Q: What is the target, and where is the binder meant to sit?

A: It is an S-protein homolog from Rhododendron, possibly one domain of it. The site spans several strands and nearby loops, with exposed aromatic rings among polar and charged side chains. Every structure and outcome here is predicted by computer, not measured.

Q: The target sequence is: MSYHTNHVLLLALTLMAMHQSPVAKSVTLAIGSVFIFNQVPGPLNIHCQSDHKDFGPRTLPPFDVLEWNVSIVIGKTEVYSCDMSSGNLHGRFDLFDSRTDWNTERCGIKNFDCSWKVAEDGVFLFSAKKGDYVVQYPWSK

The starting design, a 78-residue helical minibinder, is: MLERIIDEEMTLEDLRELASAVFDGVSNPRYYSRVYRRIAKKSRDEIEAVRRFLNWALKEPEAREIIEEFIAEWARRQ

The two are predicted to dock like this:
């Protein structure tokens, strides 16, 4: 009665174990960086993380930065989301997405240098095409 | 003359606005941010940090042009 179900479960468990094998290749296509610059006139509480990396809560004084390197790896997706607050300002924003930021010019194509400015009137990304910061996110209501 | 205005006449709010204009106008704001961070680590407080940063930035031709224009407009409003 249930041994057919148990056989399927055993196959699924062994396939999951074999799938976790470290034989998978990892090819890096590009290395870049995320740079977050606080231009709010006050401290910025910020907590950035992905599925694989958690930077923990930080407080950035005015004009201070949080920055890290990112890698674009074939077959791997990486999204960094950041919770931010300063006084009444708050929001959660995706500041790097390997799926779109690799191919869409949102960050620099060549080096994937994502330069963010966090200001009272929004969250801005530097556009190399325009030579200027462009608002990407309003603060949450 | 510019150094004296930065060091003696501008409020912290004025200095923040000037610093923001520098960061918005330079071609490599990441480089300027890293310089600011090093200066701020060795400074007593924000007003000293911003003043020292702006005095350093006056030695950079691109930033100097931004500072000159800002202070000229600021001075007309005083």
């Amino acid at each position: 009665m249930s041994y057919h179900t148990n056989h399927v479960l055993l196959l699924a468990l062994t396939l999951m174990a074999m799938h976790q094998s470290p034989v998978a290749k990892s090819v890096t296509l590009a290395i870049g960086s995320v740079f977050i610059f606080n231009q709010v006139p006050g401290p910025l509480n910020i907590h950035c993380q992905s599925d694989h990396k958690d930077f923990g809560p930080r407080t950035l004084p005015p004009f201070d930065v949080l920055e890290w390197n990112v890698s674009i790896v074939i077959g791997k997706t990486e999204v960094y989301s950041c919770d931010m607050s300063s006084g009444n300002l708050h929001g959660r924003f995706d500041l790097f997405d390997s799926r779109t930021d690799w191919n869409t010019e949102r960050c620099g194509i060549k080096n994937f240098d994502c330069s963010w400015k966090v200001a009272e009137d929004g969250v801005f990304l530097f556009s190399a095409k325009k030579g200027d910061y462009v608002v990407q996110y309003p603060w949450s209501k | 003359m510019l150094e004296r205005i930065i060091d003696e006449e501008m409020t912290l709010e004025d200095l923040r606005e000037l610093a923001s204009a520098v960061f918005d106008g330079v071609s490599n704001p990441r480089y300027y941010s890293r310089v600011y961070r090093r200066i701020a680590k060795k400074s007593r407080d924000e007003i000293e940090a911003v003043r020292r940063f702006l005095n350093w930035a006056l030695k950079e031709p691109e930033a100097r042009e931004i500072i000159e224009e800002f202070i000229a407009e600021w001075a007309r409003r005083q």

Each trial is compared with the template, the best design so far. What happens with phenylalanine in place of the binder's Asp24 and tryptophan in place of Tyr36?

A: The pair is computed to be highly unfavorable. In the template, Asp24 on helix 2 forms a salt bridge with target Lys117, and Tyr36 on helix 3 rests against target Phe63. The variant has no reliable placement; the lost charge or the larger ring could be responsible.

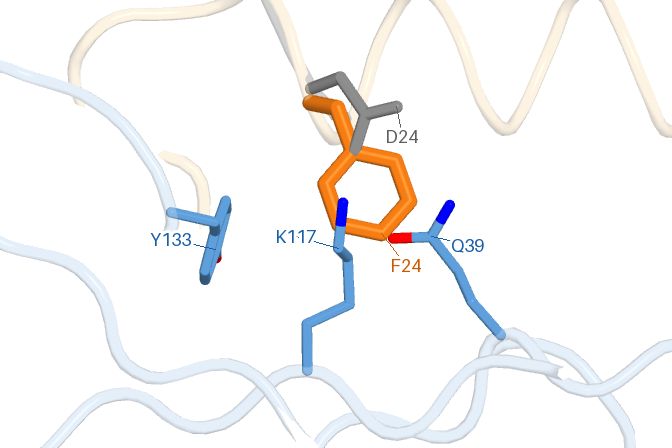
Phenylalanine in place of Asp24, overlaid on the template's pose near target Gln39, Lys117 and Tyr133, with old side chains gray, new ones orange and target residues blue. These views use one predicted model apiece and draw its polar contacts as dashes; the text counts only contacts that most of the models share.

Q: And glutamine in place of Arg16, with lysine in place of Ser33?

A: This variant is expected to be a much weaker binder. Arg16 on helix 2 lies against target Phe63, and Ser33 on helix 3 against target Phe35 and Phe37. A charge beside those two rings may be costly, but the model offers no trustworthy pose to check.

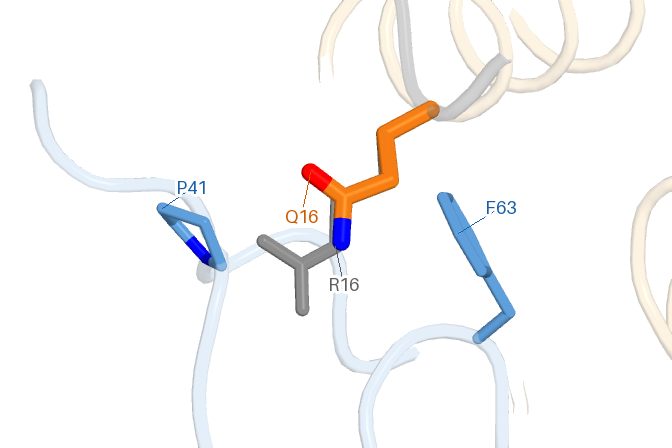
Glutamine in place of Arg16, overlaid near target Pro41 and Phe63.

Q: What about tyrosines in place of Arg34 and Arg37, both on helix 3?

A: They are predicted to destabilize the complex. The arginines pair with target Glu67 and Asp64, respectively. Neutral tyrosines cannot form those salt bridges, which may be why the binding mode becomes uncertain.

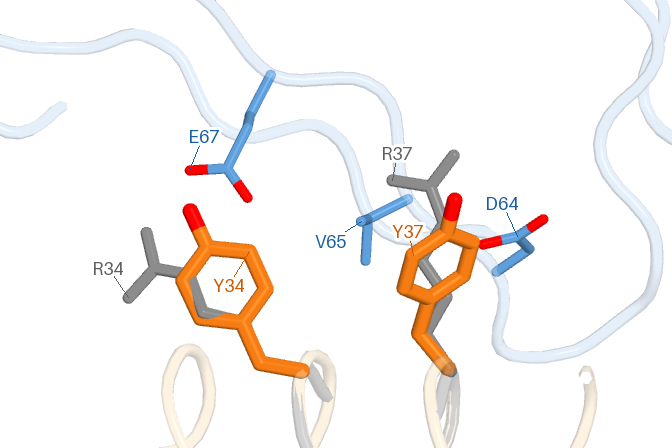
Tyrosines in place of Arg34 and Arg37, overlaid near target Asp64, Val65 and Glu67.

Q: How about tyrosine in place of Arg30, glutamine in place of Ser33 and alanine in place of Val50?

A: Together they are computed to be highly favorable, and this design becomes the template. On helix 3, Tyr30 keeps contact with target Phe35 but gives up arginine's hydrogen bonds and its salt bridge to target Asp113. Gln33 still touches target Phe37 and now hydrogen-bonds to target Tyr133. Ala50, on helix 4, loses valine's contact with target Phe63.

Elsewhere, binder Arg16 meets target Pro62 and binder Pro29 meets target Tyr133, while binder Arg37 parts from target Asp64. Glutamine's longer polar reach may help, but no mutation can be credited alone.

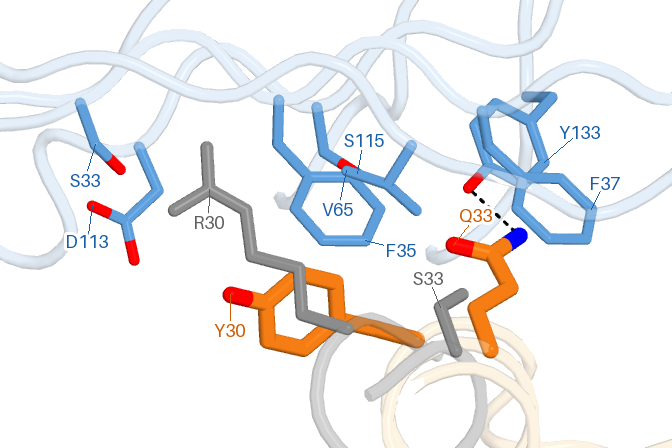
Tyrosine in place of Arg30 and glutamine in place of Ser33, near target Phe35, Phe37, Asp113 and Tyr133.

Q: What does lysine do in place of both Ala19 and Arg34?

A: A much weaker binder is expected, with no dependable pose. Ala19 on helix 2 sits against target Phe63, where a long, charged chain may not fit. Lys34 stays positive, but may not reproduce arginine's contacts with target Phe35 and Glu67.

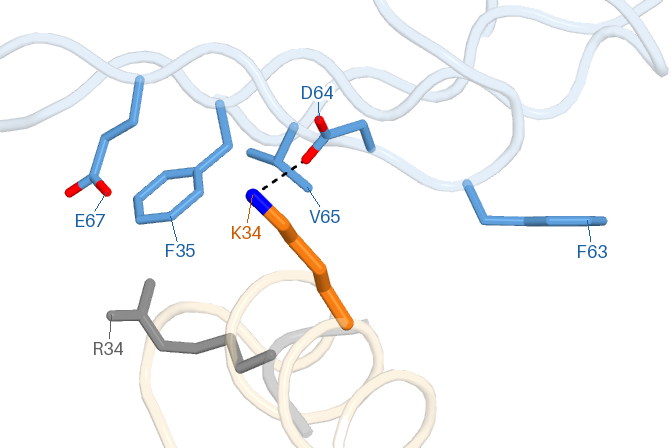
Lysine in place of Arg34, near target Phe35 and Glu67.

Q: And methionine in place of Ala19, leucine in place of Phe23 and histidine in place of Gln33?

A: These mutations are predicted to destabilize the complex greatly. Met19 still meets target Phe63. On the same helix, Phe23 touches both target Phe37 and Phe63, whereas leucine leaves Phe37 for target Gln39. His33 hydrogen-bonds to Gln39 instead of target Tyr133.

Binder Tyr30 also trades target Phe35 for a hydrogen bond to target Asp113, and binder Arg34 loses its salt bridge as Arg37 moves against target Glu67. Poorer coverage of the aromatic patch is a plausible cause.

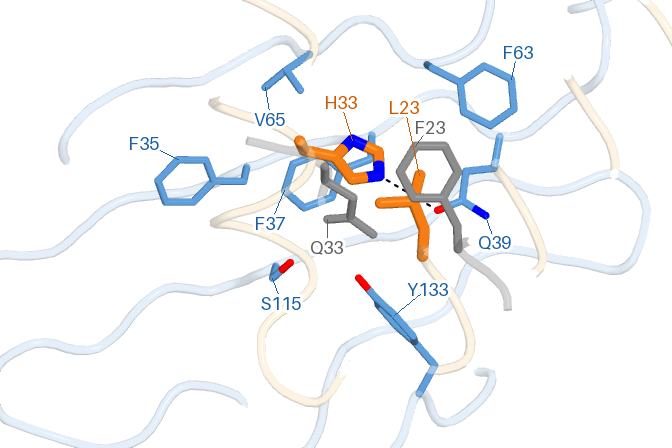
Histidine in place of Gln33 and leucine in place of Phe23, near target Phe37, Gln39, Phe63 and Tyr133.

Q: What if leucine in place of Phe23 comes with aspartate in place of Ser20?

A: That is computed to be very unfavorable too. Ser20, on helix 2, only grazes target Gln39 and Phe63. With no credible pose, it is unclear whether the added charge or the missing ring matters more.

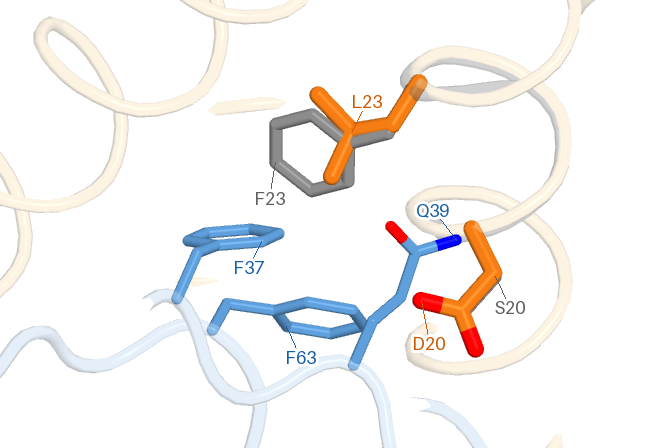
Leucine in place of Phe23 and aspartate in place of Ser20, overlaid near target Phe37, Gln39 and Phe63.

Q: How do histidine in place of Phe23, isoleucine in place of Pro29 and aspartate in place of Glu46 fare?

A: They are expected to make a far weaker binder, whose position is unresolved. Histidine is more polar than the ring it replaces against the target's phenylalanines. The mutations may also disturb Pro29 on helix 3 against target Tyr133, and Glu46 on helix 4 against target Pro62.

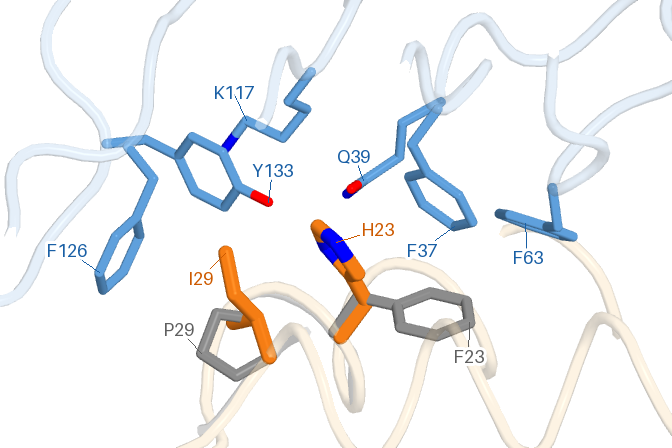
Histidine in place of Phe23 and isoleucine in place of Pro29, overlaid near target Phe37, Phe63 and Tyr133.

Q: And asparagine in place of Arg16, leucine in place of Phe23 and arginine in place of Pro29?

A: Severe destabilization of the complex is predicted. The original residues lie against target Pro62, Phe63, Phe37 and Tyr133. Two shorter side chains and a new charge could spoil that largely nonpolar fit, though no clear pose emerges.

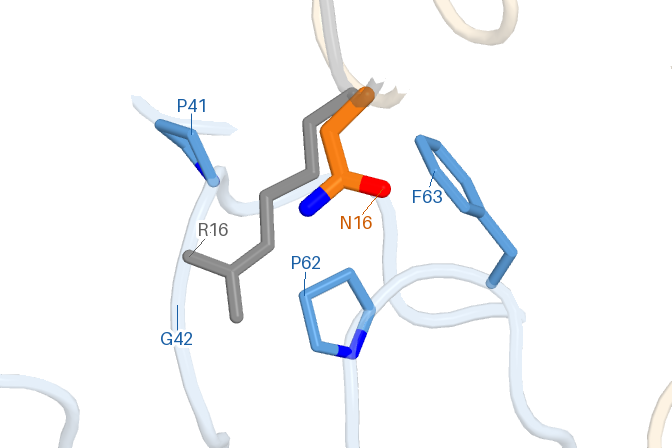
Asparagine in place of Arg16, overlaid near target Pro41, Pro62 and Phe63.

Q: What about alanine in place of Ser20 and tyrosine in place of Phe23?

A: The combination is computed to be strongly unfavorable and cannot be placed with confidence. Since Ser20 makes so little contact, one suspect is tyrosine's hydroxyl, which may lack room or a partner beside target Phe37 and Phe63.

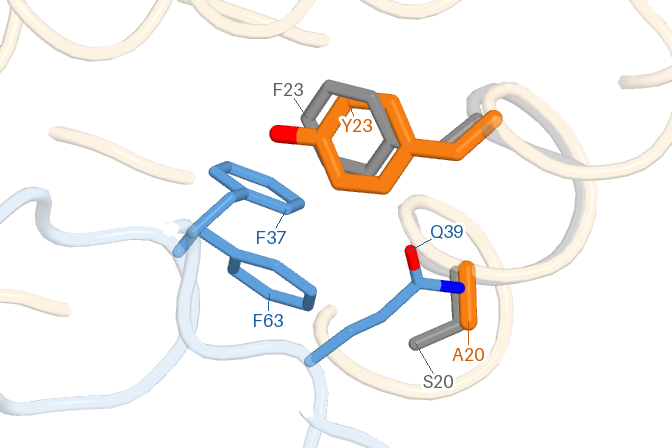
Tyrosine in place of Phe23 and alanine in place of Ser20, overlaid near target Phe37, Gln39 and Phe63.

Q: And tyrosine in place of Arg16, histidine in place of Arg34 and leucine in place of Glu46?

A: This design is expected to be a weaker binder. Tyr16 keeps target Pro62 and Phe63, adds target Val40 and Pro41, and hydrogen-bonds to the backbone of target Gln39. Leu46 extends from Pro62 to target Pro61. His34 keeps target Phe35 but loses the salt bridge to target Glu67. The contacts alone do not explain the decline.

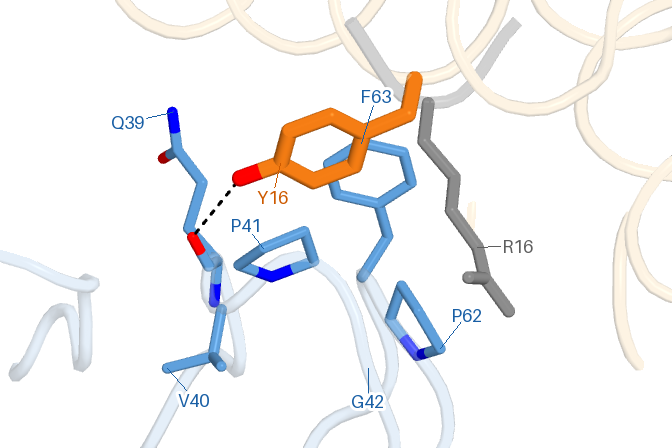
Tyrosine in place of Arg16, near target Gln39, Val40, Pro41, Pro62 and Phe63.

Q: What happens with histidine in place of Arg16 and arginine in place of Tyr30?

A: The pair is predicted to stabilize the complex, and is carried forward as the template. His16 stays against target Phe63, exchanges target Pro62 for Pro41, and hydrogen-bonds to the backbone of target Val40. A compact polar ring seems to suit this loop. Arg30 leaves target Phe35 and restores the salt bridge to target Asp113, while binder Arg34 loses its own to target Glu67. Either mutation could supply the gain.

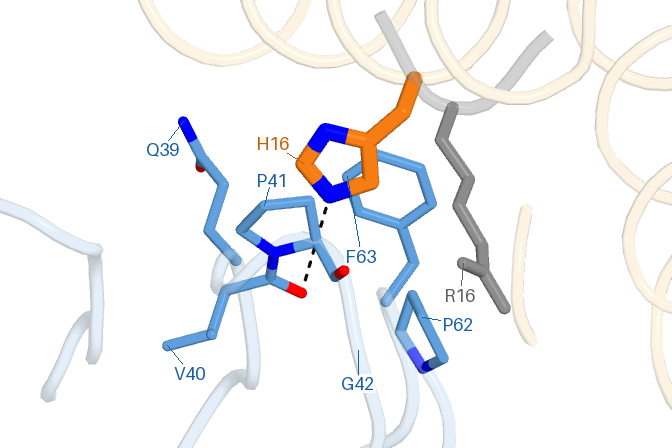
Histidine in place of Arg16, near target Val40, Pro41, Pro62 and Phe63.

Q: How about phenylalanine in place of Ala19, glutamate in place of Asp24 and asparagine in place of Tyr36?

A: The set is computed to be highly unfavorable, with no convincing pose. Ala19 and Tyr36 both meet target Phe63, so one mutation may crowd that ring while the other uncovers it. Asp24 holds target Gln39 by a hydrogen bond and target Lys117 by a salt bridge, which a longer acid might misalign.

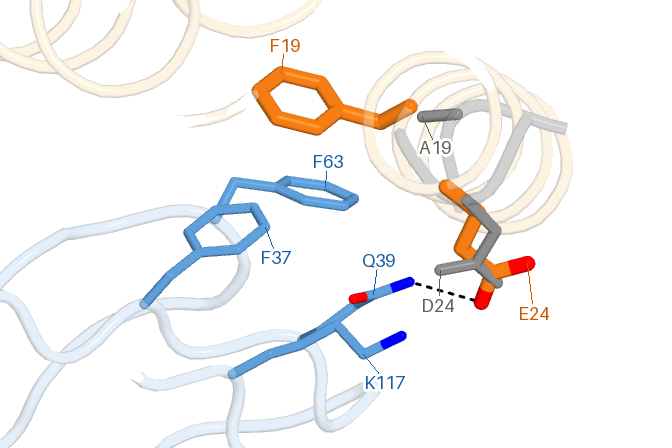
Glutamate in place of Asp24 and phenylalanine in place of Ala19, near target Gln39, Phe63 and Lys117.

Q: And glutamate in place of both Asp24 and Arg37, with leucine in place of Arg30?

A: A far weaker binder is expected, and its placement is uncertain. In the template, Arg30 pairs with target Asp113 and Arg37 with target Glu67. Removing one positive charge and reversing the other probably suits those acids poorly, and Glu24 alters the link to target Lys117 as well.

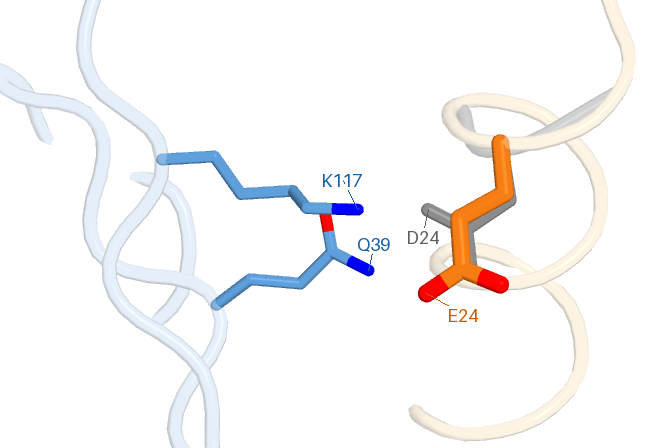
Glutamate in place of Asp24, overlaid near target Gln39 and Lys117.

Q: What about alanine in place of Ser20 and threonine in place of Phe23?

A: They are predicted to destabilize the complex sharply, leaving no firm pose. Ser20 rests on target Gln39, and threonine is probably too small to span target Phe37 and Phe63 as phenylalanine does.

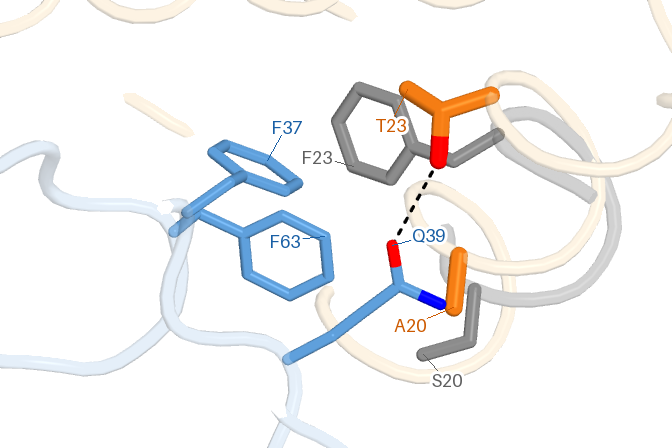
Threonine in place of Phe23 and alanine in place of Ser20, near target Phe37, Gln39 and Phe63.

Q: And phenylalanine in place of His16, valine in place of Pro29 and leucine in place of Tyr36?

A: These are computed to be very unfavorable. Phenylalanine cannot make histidine's hydrogen bond to target Val40. Valine may fit target Phe126 and Tyr133 less well than proline, and leucine removes a ring from beside target Phe63. Without a reliable pose, these remain inferences.

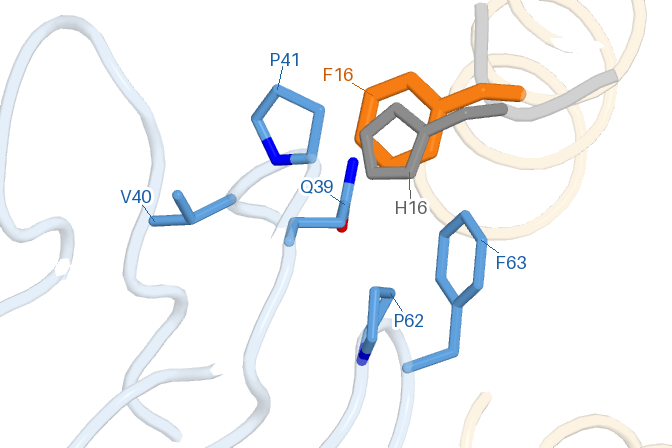
Phenylalanine in place of His16, near target Val40, Pro41 and Phe63.

Q: What about arginine in place of His16, threonine in place of Pro29 and valine in place of Gln33?

A: The variant is expected to be a much weaker binder. Arg16 keeps target Pro41 and Phe63 but loses the bond to target Val40. Thr29 keeps target Tyr133 but loses target Phe126. Val33 meets target Phe35 and Phe37 but cannot hydrogen-bond to Tyr133. New salt bridges from binder Arg30 and Arg34 to target Glu67, and a backbone hydrogen bond from binder Ser20 to target Gln39, apparently do not compensate.

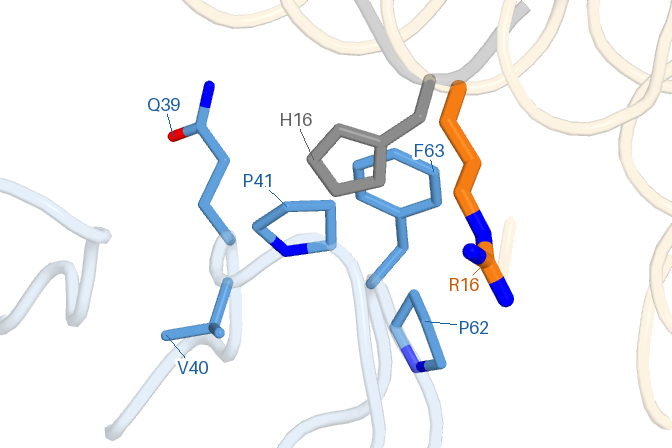
Arginine in place of His16, near target Val40, Pro41 and Phe63.

Q: Which design is best overall?

A: The template with histidine in place of Arg16, glutamine in place of Ser33 and alanine in place of Val50. It has a confidently modelled interface and is expected to be a much stronger binder than the start.

Its sequence is: MLERIIDEEMTLEDLHELASAVFDGVSNPRYYQRVYRRIAKKSRDEIEAARRFLNWALKEPEAREIIEEFIAEWARRQ

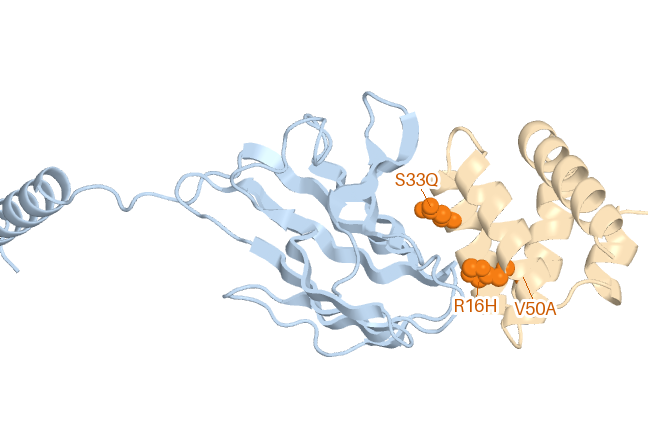
The whole final complex, with the target pale blue, the binder pale orange and side chains that differ from the start as orange spheres.

Q: What does this target want from a binder?

A: Mutations always came in groups, so single-position preferences are inferred. The predictions favor close coverage of the target's aromatic rings: binder Phe23 across target Phe37 and Phe63, small Ala19 and aromatic Tyr36 against Phe63, and Pro29 against target Phe126 and Tyr133.

Around that core, they favor well-placed polar partners: binder His16 for the backbone of target Val40, Gln33 for target Tyr133, Asp24 for target Gln39 and Lys117, and arginines at 30 and 37 for target Asp113 and Glu67, although tyrosine is also tolerated at 30.

They argue against replacing binder Phe23, Asp24, Pro29 or Tyr36, enlarging Ala19, or placing an acid opposite the target's acids. Extra contacts alone do not ensure a better prediction.